# Designing against a greasy groove with an acidic rim

The target is the plasmid stabilization protein from Moraxella, and the binder is a minibinder, a small helical protein. The site poses a mixed chemical problem. Its middle is greasy and partly aromatic, while its edges carry many acids. A binder has to bury nonpolar surface in the middle, answer negative charge at the rim, and satisfy the polar groups scattered between them.

Target sequence: MNNITYTVVYEPRVLDALTEISFYYAEKGGQELADKMFDNIVMQLDKLEFMPFGCQKTDFCEDIRRMVIKTPPYLAYYTVVETQVRILELIHASKDQDLIRQKYENF

Starting binder sequence: MDILYSLEQAEKKLFRDALLEARKAGNIDKEEAKEAVSSALESRVSSDELSRKDILAIQKALIREFLKLESQ

Predicted starting complex, target first:
Amino acid sequence: MNNITYTVVYEPRVLDALTEISFYYAEKGGQELADKMFDNIVMQLDKLEFMPFGCQKTDFCEDIRRMVIKTPPYLAYYTVVETQVRILELIHASKDQDLIRQKYENF
Amino acid sequence: MDILYSLEQAEKKLFRDALLEARKAGNIDKEEAKEAVSSALESRVSSDELSRKDILAIQKALIREFLKLESQ
């Protein structure tokens, strides 16, 4: 096993999703909860710097993997090209995943 | 670190001023706030001069600023 470090890059829509998620949790439990959920998501995605191949590939595209984030309950879709991990989507675990399939079936 | 803090304060000030102007014209909804955060980050992301951690720190600071204004 090589000791390679990957560069994690967020697509702009993922930054927008983080803002939306923060606003949602601020409504539920204030700024403290929003900060905690923001940091939890980022901390999970940071793990991909070291272990990007541990998450399961999607059934609709061999090059796209899915990370399950349990708290808050989100799915992060990403791809790995050379030493770069690109975070493509960040969606709530309850959302219909067929839209992601349609978007990326010809990726 | 002092450079990041200075950038954060400058971005917060511009963001707060823009939100206060929008509030005078009406209300600020969450979509407008999201778009304002995205706009404030756009040149920083495009320039590739800041690390991911720095961009995320600025993003959090802007979100906090909106939440403070919303509570007033």

On the target, Leu15, Leu18, Phe23 and Phe38 supply much of the grease, with Tyr10 at one end. Glu20, Glu27, Asp35, Asp39, Asp46 and Glu49 supply negative charge. The binder meets this surface with its second helix (around residues 30 to 41) and its third (around 52 to 67).

Every structure and binding effect described here is computed, not measured. Each round applies its substitutions to the incumbent, the best design so far.

## Gln59 to Leu, Phe66 to Tyr

What happens if a polar residue in the third helix turns greasy while a nearby aromatic gains a hydroxyl? In the starting design, binder Gln59 hydrogen-bonds to target Thr19 and to the backbone of target Leu15, and rests on Phe38. Binder Phe66 lies against target Phe23.

The predicted effect is negative, and the incumbent stays. Leu59 now packs against target Leu15, Leu18 and Phe38, while Tyr66 keeps its place on Phe23. A likely reason is that leucine cannot replace the hydrogen bonds glutamine made, though the round doesn't separate the two substitutions.

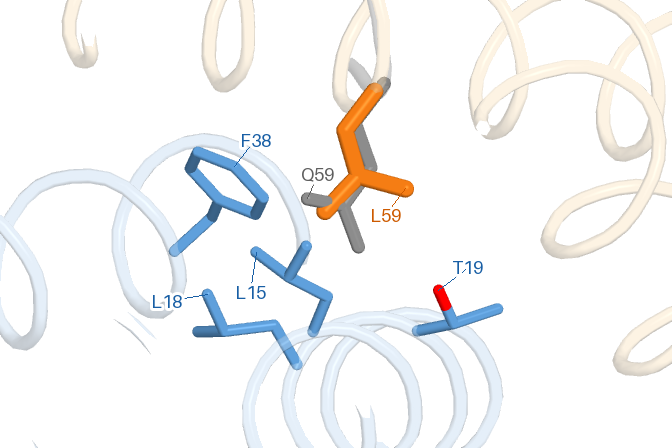
Gln59 to Leu, with the old side chain in gray, the new one in orange, and the target's Leu15, Leu18, Thr19 and Phe38 in blue. Here and below, any dashes link polar atoms that lie close in one sampled model; the discussion ignores those that don't recur across predictions.

## Ser6 to Arg, Leu67 to Tyr

Can a tyrosine do more than a leucine near the end of the third helix? Binder Leu67 packs on target Ala26 and Gln31. Ser6, in the first helix, has no steady contact with the target.

The predicted effect is neutral, so the incumbent is kept. Tyr67 reaches target Phe23, Ala26 and Glu27, with hydrogen bonds to Glu27 and to the backbone of Phe23. Arg6 still touches nothing. Tyrosine suits a spot where grease meets polar groups, but binder Ile63 loses its contact with target Phe38, which may offset the gain.

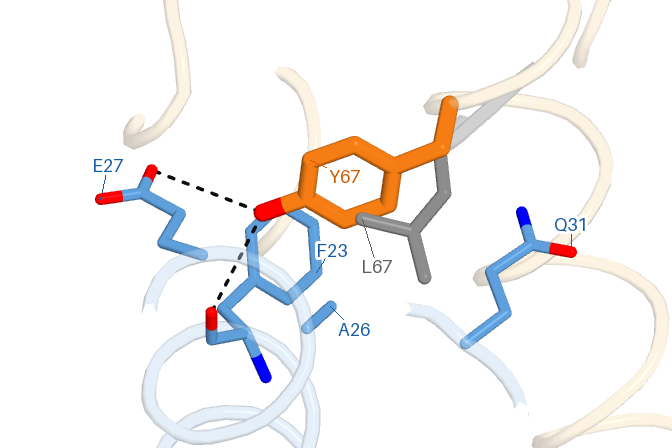
Leu67 to Tyr, beside the target's Phe23, Ala26, Glu27 and Gln31.

## Lys30 to Val, Glu31 to Tyr, Ile63 to Lys

Does the middle of the interface accept a charge? Binder Ile63 sits among target Thr19, Ser22, Phe23 and Phe38. Lys30 packs on Phe23 and forms a salt bridge with target Glu27, while Glu31 makes no steady contact.

The predicted effect is strongly negative; the incumbent is unchanged. The model no longer settles on a reliable placement for the binder, so no new contacts can be read. Placing lysine's charge against a largely nonpolar patch is a plausible cause, but three substitutions share the result.

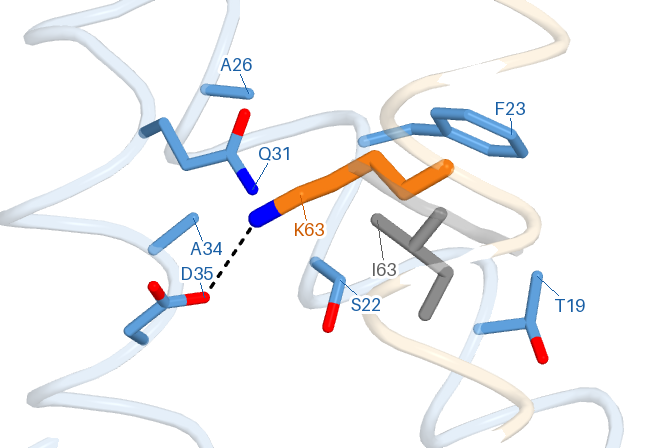
Ile63 to Lys, near the target's Thr19, Ser22, Phe23, Ala26, Gln31, Ala34 and Asp35.

## Ser38 to Gln, Arg52 to Lys, Gln59 to Glu

How much do close chemical relatives matter? Binder Ser38 hydrogen-bonds to target Asp16. Arg52 packs on target Val8 and Tyr10, hydrogen-bonds to the backbone of Val8, and forms salt bridges with Asp46 and Glu49. Gln59 holds Thr19 and the Leu15 backbone, as before.

Strongly negative is the predicted effect, and none of the three is carried forward. Yet many contacts survive. Gln38 still reaches Asp16, now at its backbone, and Lys52 keeps its salt bridges but loses the hydrogen bond to Val8. Glu59 still bonds to Thr19 but no longer to Leu15. The added negative charge at 59, on an already acidic face, may contribute; the contacts alone don't explain so large a drop.

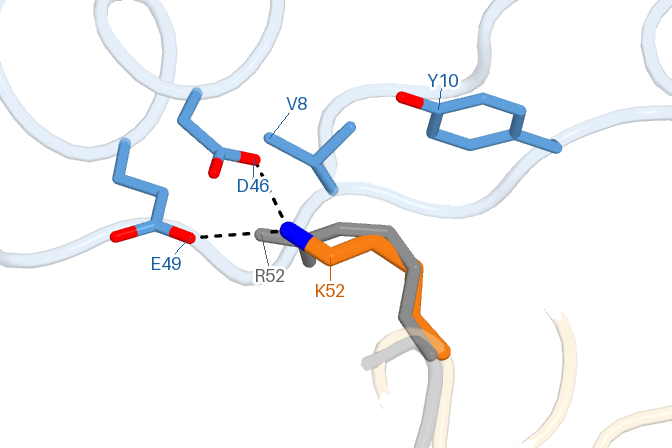
Arg52 to Lys, facing the target's Val8, Tyr10, Asp46 and Glu49.

## Glu31 to Lys, Gln59 to Glu, Phe66 to Thr

What if the glutamate at 59 comes with different partners? The incumbent's Gln59 makes its usual hydrogen bonds, Phe66 covers target Phe23, and Glu31 has no steady contact.

Again the predicted effect is strongly negative and the incumbent stands. No dependable pose emerges, so the new side chains can't be assigned contacts. Threonine is smaller than phenylalanine and not aromatic, so it probably covers Phe23 poorly. How much of the loss belongs to it, rather than to Glu59 or Lys31, is unknown.

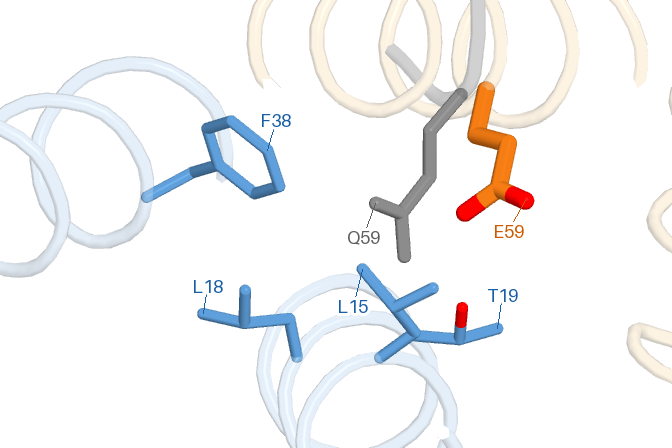
Gln59 to Glu, near the target's Leu15, Leu18, Thr19 and Phe38.

## Ala33 to Gly, Ser38 to Tyr, Leu56 to Ala

Can the interface trade bulk between positions? Binder Leu56 packs on target Tyr10, Phe38 and Val42. Ala33 touches Phe23, and Ser38 hydrogen-bonds to Asp16.

The model's answer is a strongly negative effect, leaving the incumbent in place. The binder's position is no longer predicted with confidence. Alanine is too short to fill the space leucine occupied, which may weaken the contact with Tyr10, Phe38 and Val42. The changes at 33 and 38 could matter as well.

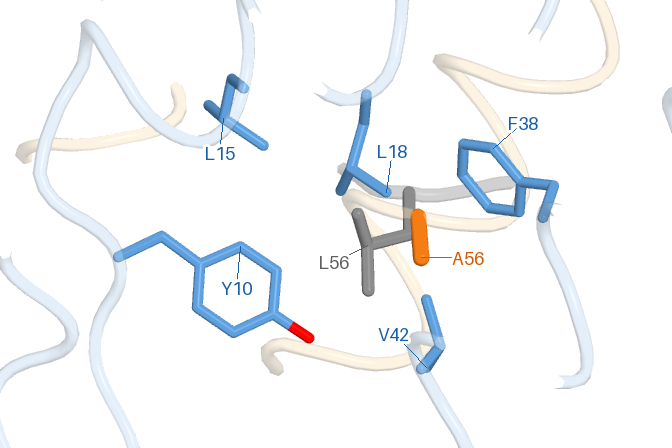
Leu56 to Ala, near the target's Tyr10, Leu15, Leu18, Phe38 and Val42.

## Glu31 to Ser, Lys34 to Glu, Ile63 to Leu

Is a different greasy side chain good enough at 63, and can 34 change its charge? Binder Lys34 packs on target Thr19, Glu20 and Phe23. Ile63 fills the space between Thr19, Ser22, Phe23 and Phe38, and Glu31 makes no steady contact.

The predicted effect is strongly negative, and the incumbent remains. The modelled complex has no trustworthy arrangement to inspect. Glu34 would bring a negative charge close to target Glu20, so repulsion is a reasonable suspect, though Leu63 and Ser31 can't be cleared.

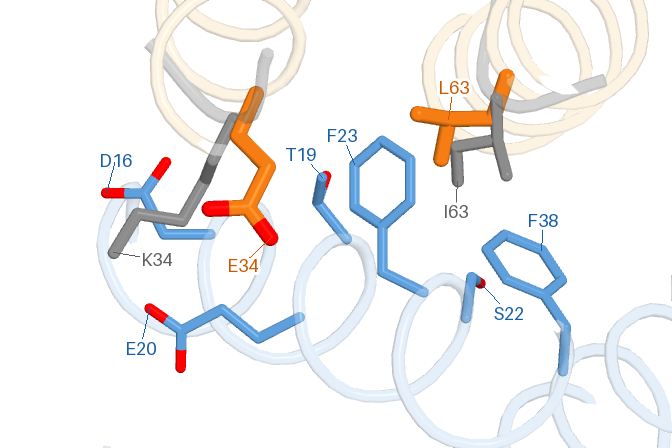
Lys34 to Glu and Ile63 to Leu, near the target's Asp16, Thr19, Glu20, Ser22, Phe23 and Phe38.

## Val37 to Ile, Leu56 to His, Leu67 to Tyr

Could more polar aromatics serve the third helix while the second gains a little grease? Binder Val37 packs on target Thr19, Leu56 on Tyr10, Phe38 and Val42, and Leu67 on Ala26 and Gln31.

This time the predicted effect is positive, and all three substitutions join the incumbent. Ile37 now reaches Phe23 as well as Thr19. His56 keeps leucine's packing and adds a hydrogen bond to Tyr10. Tyr67 packs on Phe23, Ala26, Glu27 and Gln31 and hydrogen-bonds to Glu27. A fair inference is that side chains able to both pack and hydrogen-bond suit this mixed surface, but the credit belongs to the group.

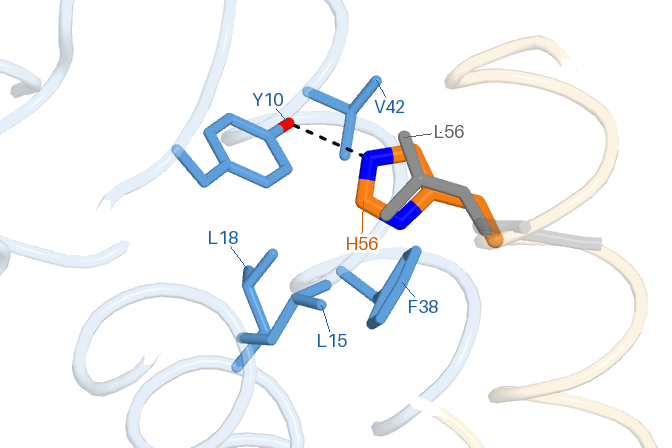
Leu56 to His, near the target's Tyr10, Leu15, Leu18, Phe38 and Val42.

## Lys60 to Ala, Arg64 to Pro, Glu70 to Ala

Does the third helix need its positive charges? In the new incumbent, Lys60 packs on target Phe38 and pairs with Asp39. Arg64 packs on Gln31 and pairs with Asp35. Glu70 lies near target Glu27, a like charge.

The predicted effect is strongly negative, so nothing is adopted. No reliable pose remains. Proline tends to break a helix when placed within one, and that alone could disturb this face of the binder; the lost charges at 60 and 64 may add to the damage.

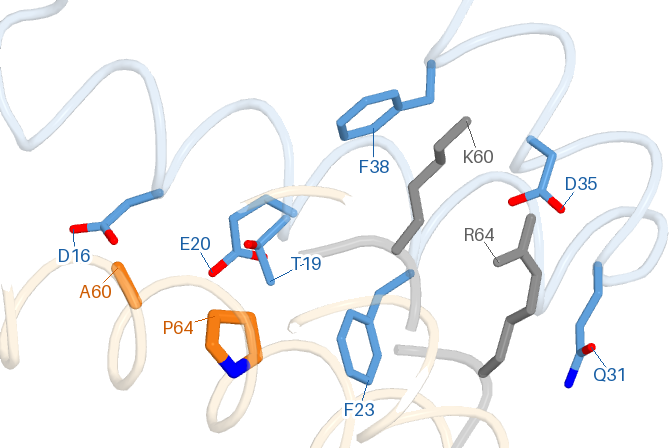
Lys60 to Ala and Arg64 to Pro, laid onto the earlier design's pose, near the target's Asp16, Thr19, Glu20, Phe23, Gln31, Asp35 and Phe38.

## Glu31 to Pro, Leu41 to Tyr, Phe66 to Leu

Would a larger ring at 41 make better use of the second helix's far end? Binder Leu41 only grazes target Leu15 and Thr19. Phe66 packs on Phe23, and Glu31 sits near target Glu20, another like charge.

Strongly negative, says the prediction, and the incumbent holds. The binder shifts on the target. Tyr41 packs on Leu15 and Leu66 still meets Phe23, but Lys30 loses both Phe23 and its salt bridge with Glu27. The bulk of Tyr41 may help push the binder aside, though Pro31 is an equally open possibility.

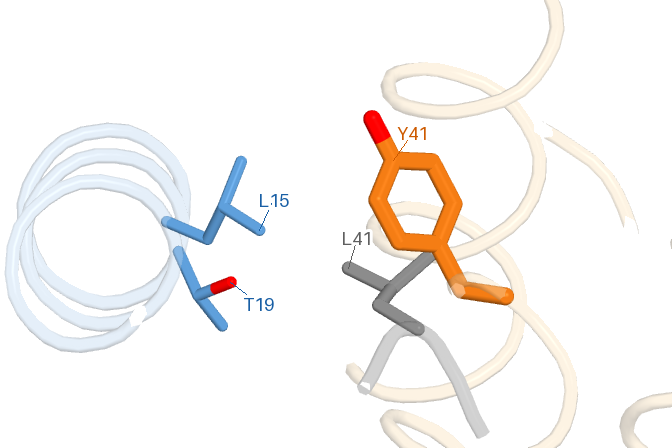
Leu41 to Tyr, near the target's Leu15 and Thr19.

## Ser6 to Arg, Phe66 to Tyr

What does a hydroxyl at 66 do with glutamine still at 59? Binder Phe66 packs on target Phe23, and Ser6 has no steady contact.

The predicted effect is positive, and the incumbent now carries Arg6 and Tyr66. Tyr66 stays on Phe23, while Arg6 still makes no steady contact. The aromatic ring is preserved, which fits its aromatic neighbor, but the contacts don't show where the improvement comes from or how the pair shares it.

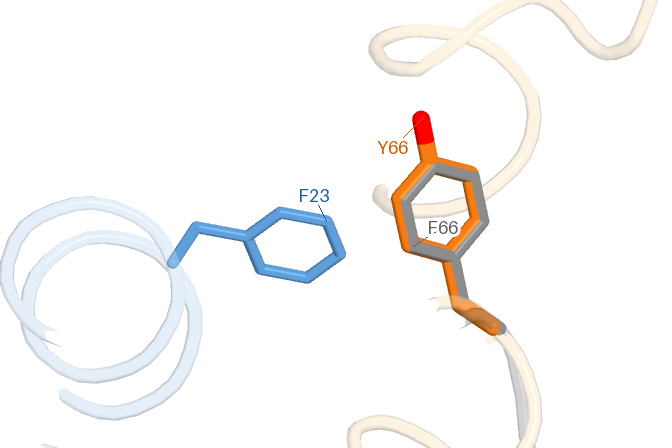
Phe66 to Tyr, beside the target's Phe23.

## Asp54 to Gln, Gln59 to Leu, Arg64 to His

Does leucine at 59 fare differently in the updated design? Gln59 still bonds to target Thr19 and the Leu15 backbone and packs on Phe38. Arg64 packs on Gln31 and pairs with Asp35. Asp54 makes no steady contact.

The predicted effect is strongly negative, and the incumbent is retained. Leu59 keeps only Phe38. His64 hydrogen-bonds to Gln31 and Asp35, so that region stays engaged, but binder Ile63 loses Thr19 and Ser22. The missing hydrogen bonds at 59 are again a likely part of the cost.

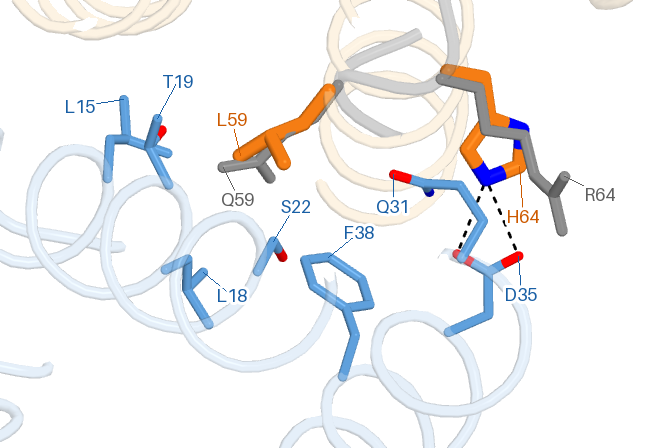
Gln59 to Leu and Arg64 to His, near the target's Leu15, Leu18, Thr19, Ser22, Gln31, Asp35 and Phe38.

## Lys34 to Arg, Leu41 to Met, Arg64 to Glu

Can one positive residue replace another at 34 while the charge at 64 flips? Lys34 packs on target Thr19, Glu20 and Phe23 and forms a salt bridge with Glu20. Arg64 pairs with Asp35, and Leu41 grazes Leu15 and Thr19.

The predicted effect is strongly negative; the incumbent keeps its place. Arg34 retains its packing but not the salt bridge. Met41 packs on Leu15, and Glu64 touches Gln31 without its old partner. Putting a negative charge near Asp35 is probably unfavorable. Elsewhere, His56 loses its contacts with Tyr10.

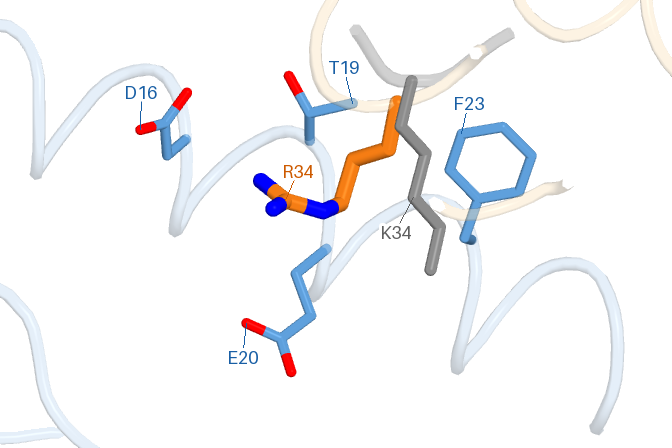
Lys34 to Arg, near the target's Asp16, Thr19, Glu20 and Phe23.

## Gln59 to Ser, Ile63 to Gln, Arg64 to Leu

What if this stretch of the third helix changes character all at once? Gln59 makes its hydrogen bonds, Ile63 packs on target Thr19, Ser22 and Phe23, and Arg64 pairs with Asp35.

A strongly negative effect is predicted, and the incumbent goes on unchanged. The model can't place this variant reliably. Gln63 puts a polar group where the incumbent has a greasy one, and Leu64 gives up a charge facing an acid. Either could hurt, as could the shorter serine.

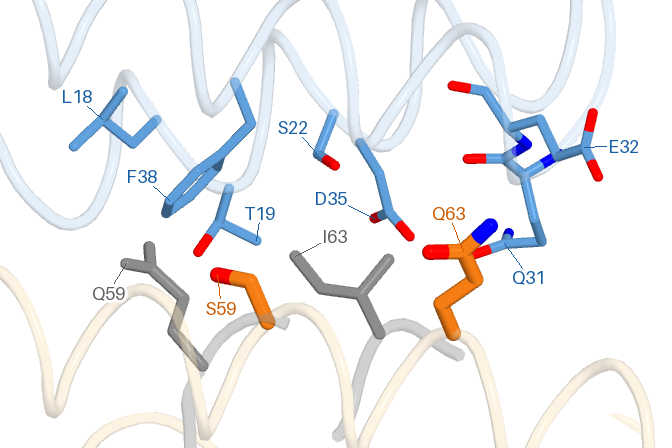
Gln59 to Ser and Ile63 to Gln, laid onto the earlier design's pose, near the target's Leu18, Thr19, Ser22, Gln31, Glu32, Asp35 and Phe38.

## Lys30 to Pro, Arg64 to His

Are the salt bridges at 30 and 64 both needed? Lys30 packs on target Phe23 and pairs with Glu27; Arg64 packs on Gln31 and pairs with Asp35.

The predicted effect is neutral, so neither substitution is carried forward. Pro30 makes only slight contact with Phe23. His64 packs on Gln31 and Asp35 and hydrogen-bonds to both, which may be why losing arginine costs little here.

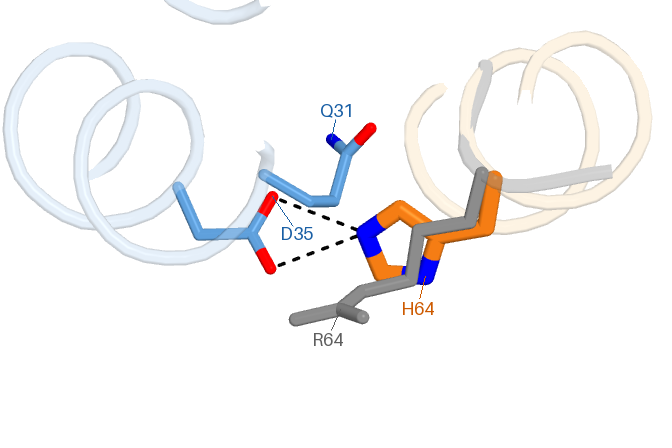
Arg64 to His, beside the target's Gln31 and Asp35.

## Leu7 to Gln, Glu8 to Ile, Lys30 to Pro

And proline at 30 with different company? Lys30 has the same contacts with target Phe23 and Glu27, while Leu7 and Glu8, in the first helix, have no steady ones.

Neutral once more is the predicted effect, and the incumbent stays. Pro30 grazes Phe23, and the residues at 7 and 8 remain without contacts. The Lys30 salt bridge seems to contribute little, perhaps because it lies near the start of its helix, at the interface's edge.

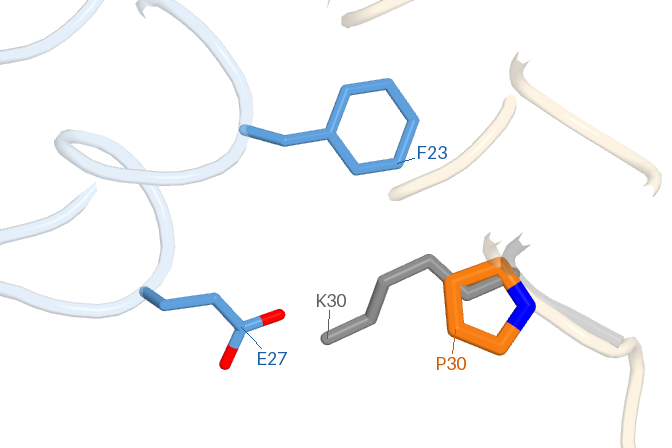
Lys30 to Pro, near the target's Phe23 and Glu27.

## Arg52 to Lys, Gln59 to Leu

Can lysine stand in for arginine at 52 when 59 is greasy? Arg52 packs on target Val8 and Tyr10, hydrogen-bonds to Tyr10, and pairs with Asp46 and Glu49. Gln59 keeps its hydrogen bonds to Thr19 and the Leu15 backbone.

The predicted effect is strongly negative, and neither change is adopted. Lys52 holds both salt bridges but not the hydrogen bond to Tyr10. Leu59 packs on Leu18 and Phe38 with no hydrogen bonds. Lost polar contacts at both positions probably matter, in proportions this round can't reveal.

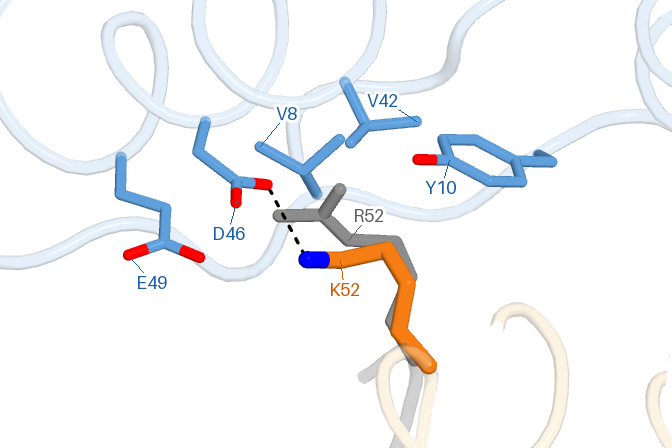
Arg52 to Lys, near the target's Val8, Tyr10, Val42, Asp46 and Glu49.

## The design that stands

The overall best is the incumbent with Arg6, Ile37, His56, Tyr66 and Tyr67. It is predicted to bind better than the starting design.

Final binder sequence: MDILYRLEQAEKKLFRDALLEARKAGNIDKEEAKEAISSALESRVSSDELSRKDIHAIQKALIREYYKLESQ

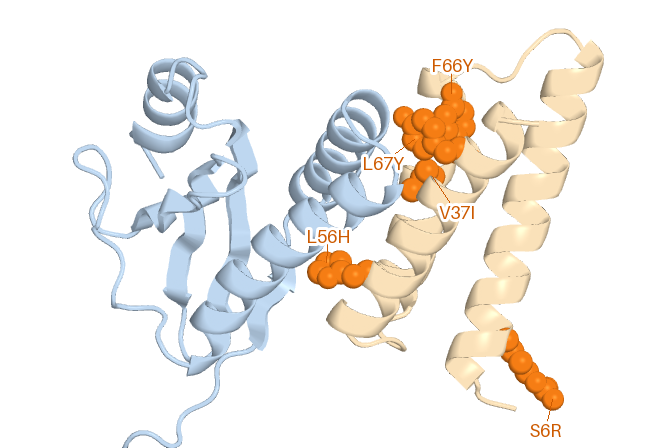
The whole final complex, with the target in pale blue, the binder in pale orange, and the side chains that differ from the start as orange spheres.

## What this target wants from a binder

The predictions favor a third helix that alternates grease, polarity and positive charge. Position 59 wants glutamine: leucine, glutamate and serine all appear only in rounds with negative effects, always with other changes. Position 63 favors isoleucine, since lysine, leucine and glutamine each belong to strongly negative rounds.

Positive charge suits the acidic rim. Arginine at 52 looks preferable to lysine, though both tests of lysine also altered 59. Lysine at 60 faces Asp39, but its one replacement came in a group. At 64, arginine works and histidine can be tolerated; proline, glutamate and leucine all sit in strongly negative sets.

Aromatic side chains with a polar group fit the mixed areas: histidine at 56 by Tyr10, and tyrosine at 66 and 67 by Phe23 and Glu27. Their gains came in combinations, and Tyr67 was neutral in an earlier one.

On the second helix, lysine at 34 suits Glu20, isoleucine at 37 suits Thr19 and Phe23, and serine at 38 suits Asp16, all with less evidence. Position 30 looks forgiving of proline. The predictions advise against adding negative charge near the target's acids, putting charge into the greasy center, or giving up hydrogen bonds at 59 for more grease.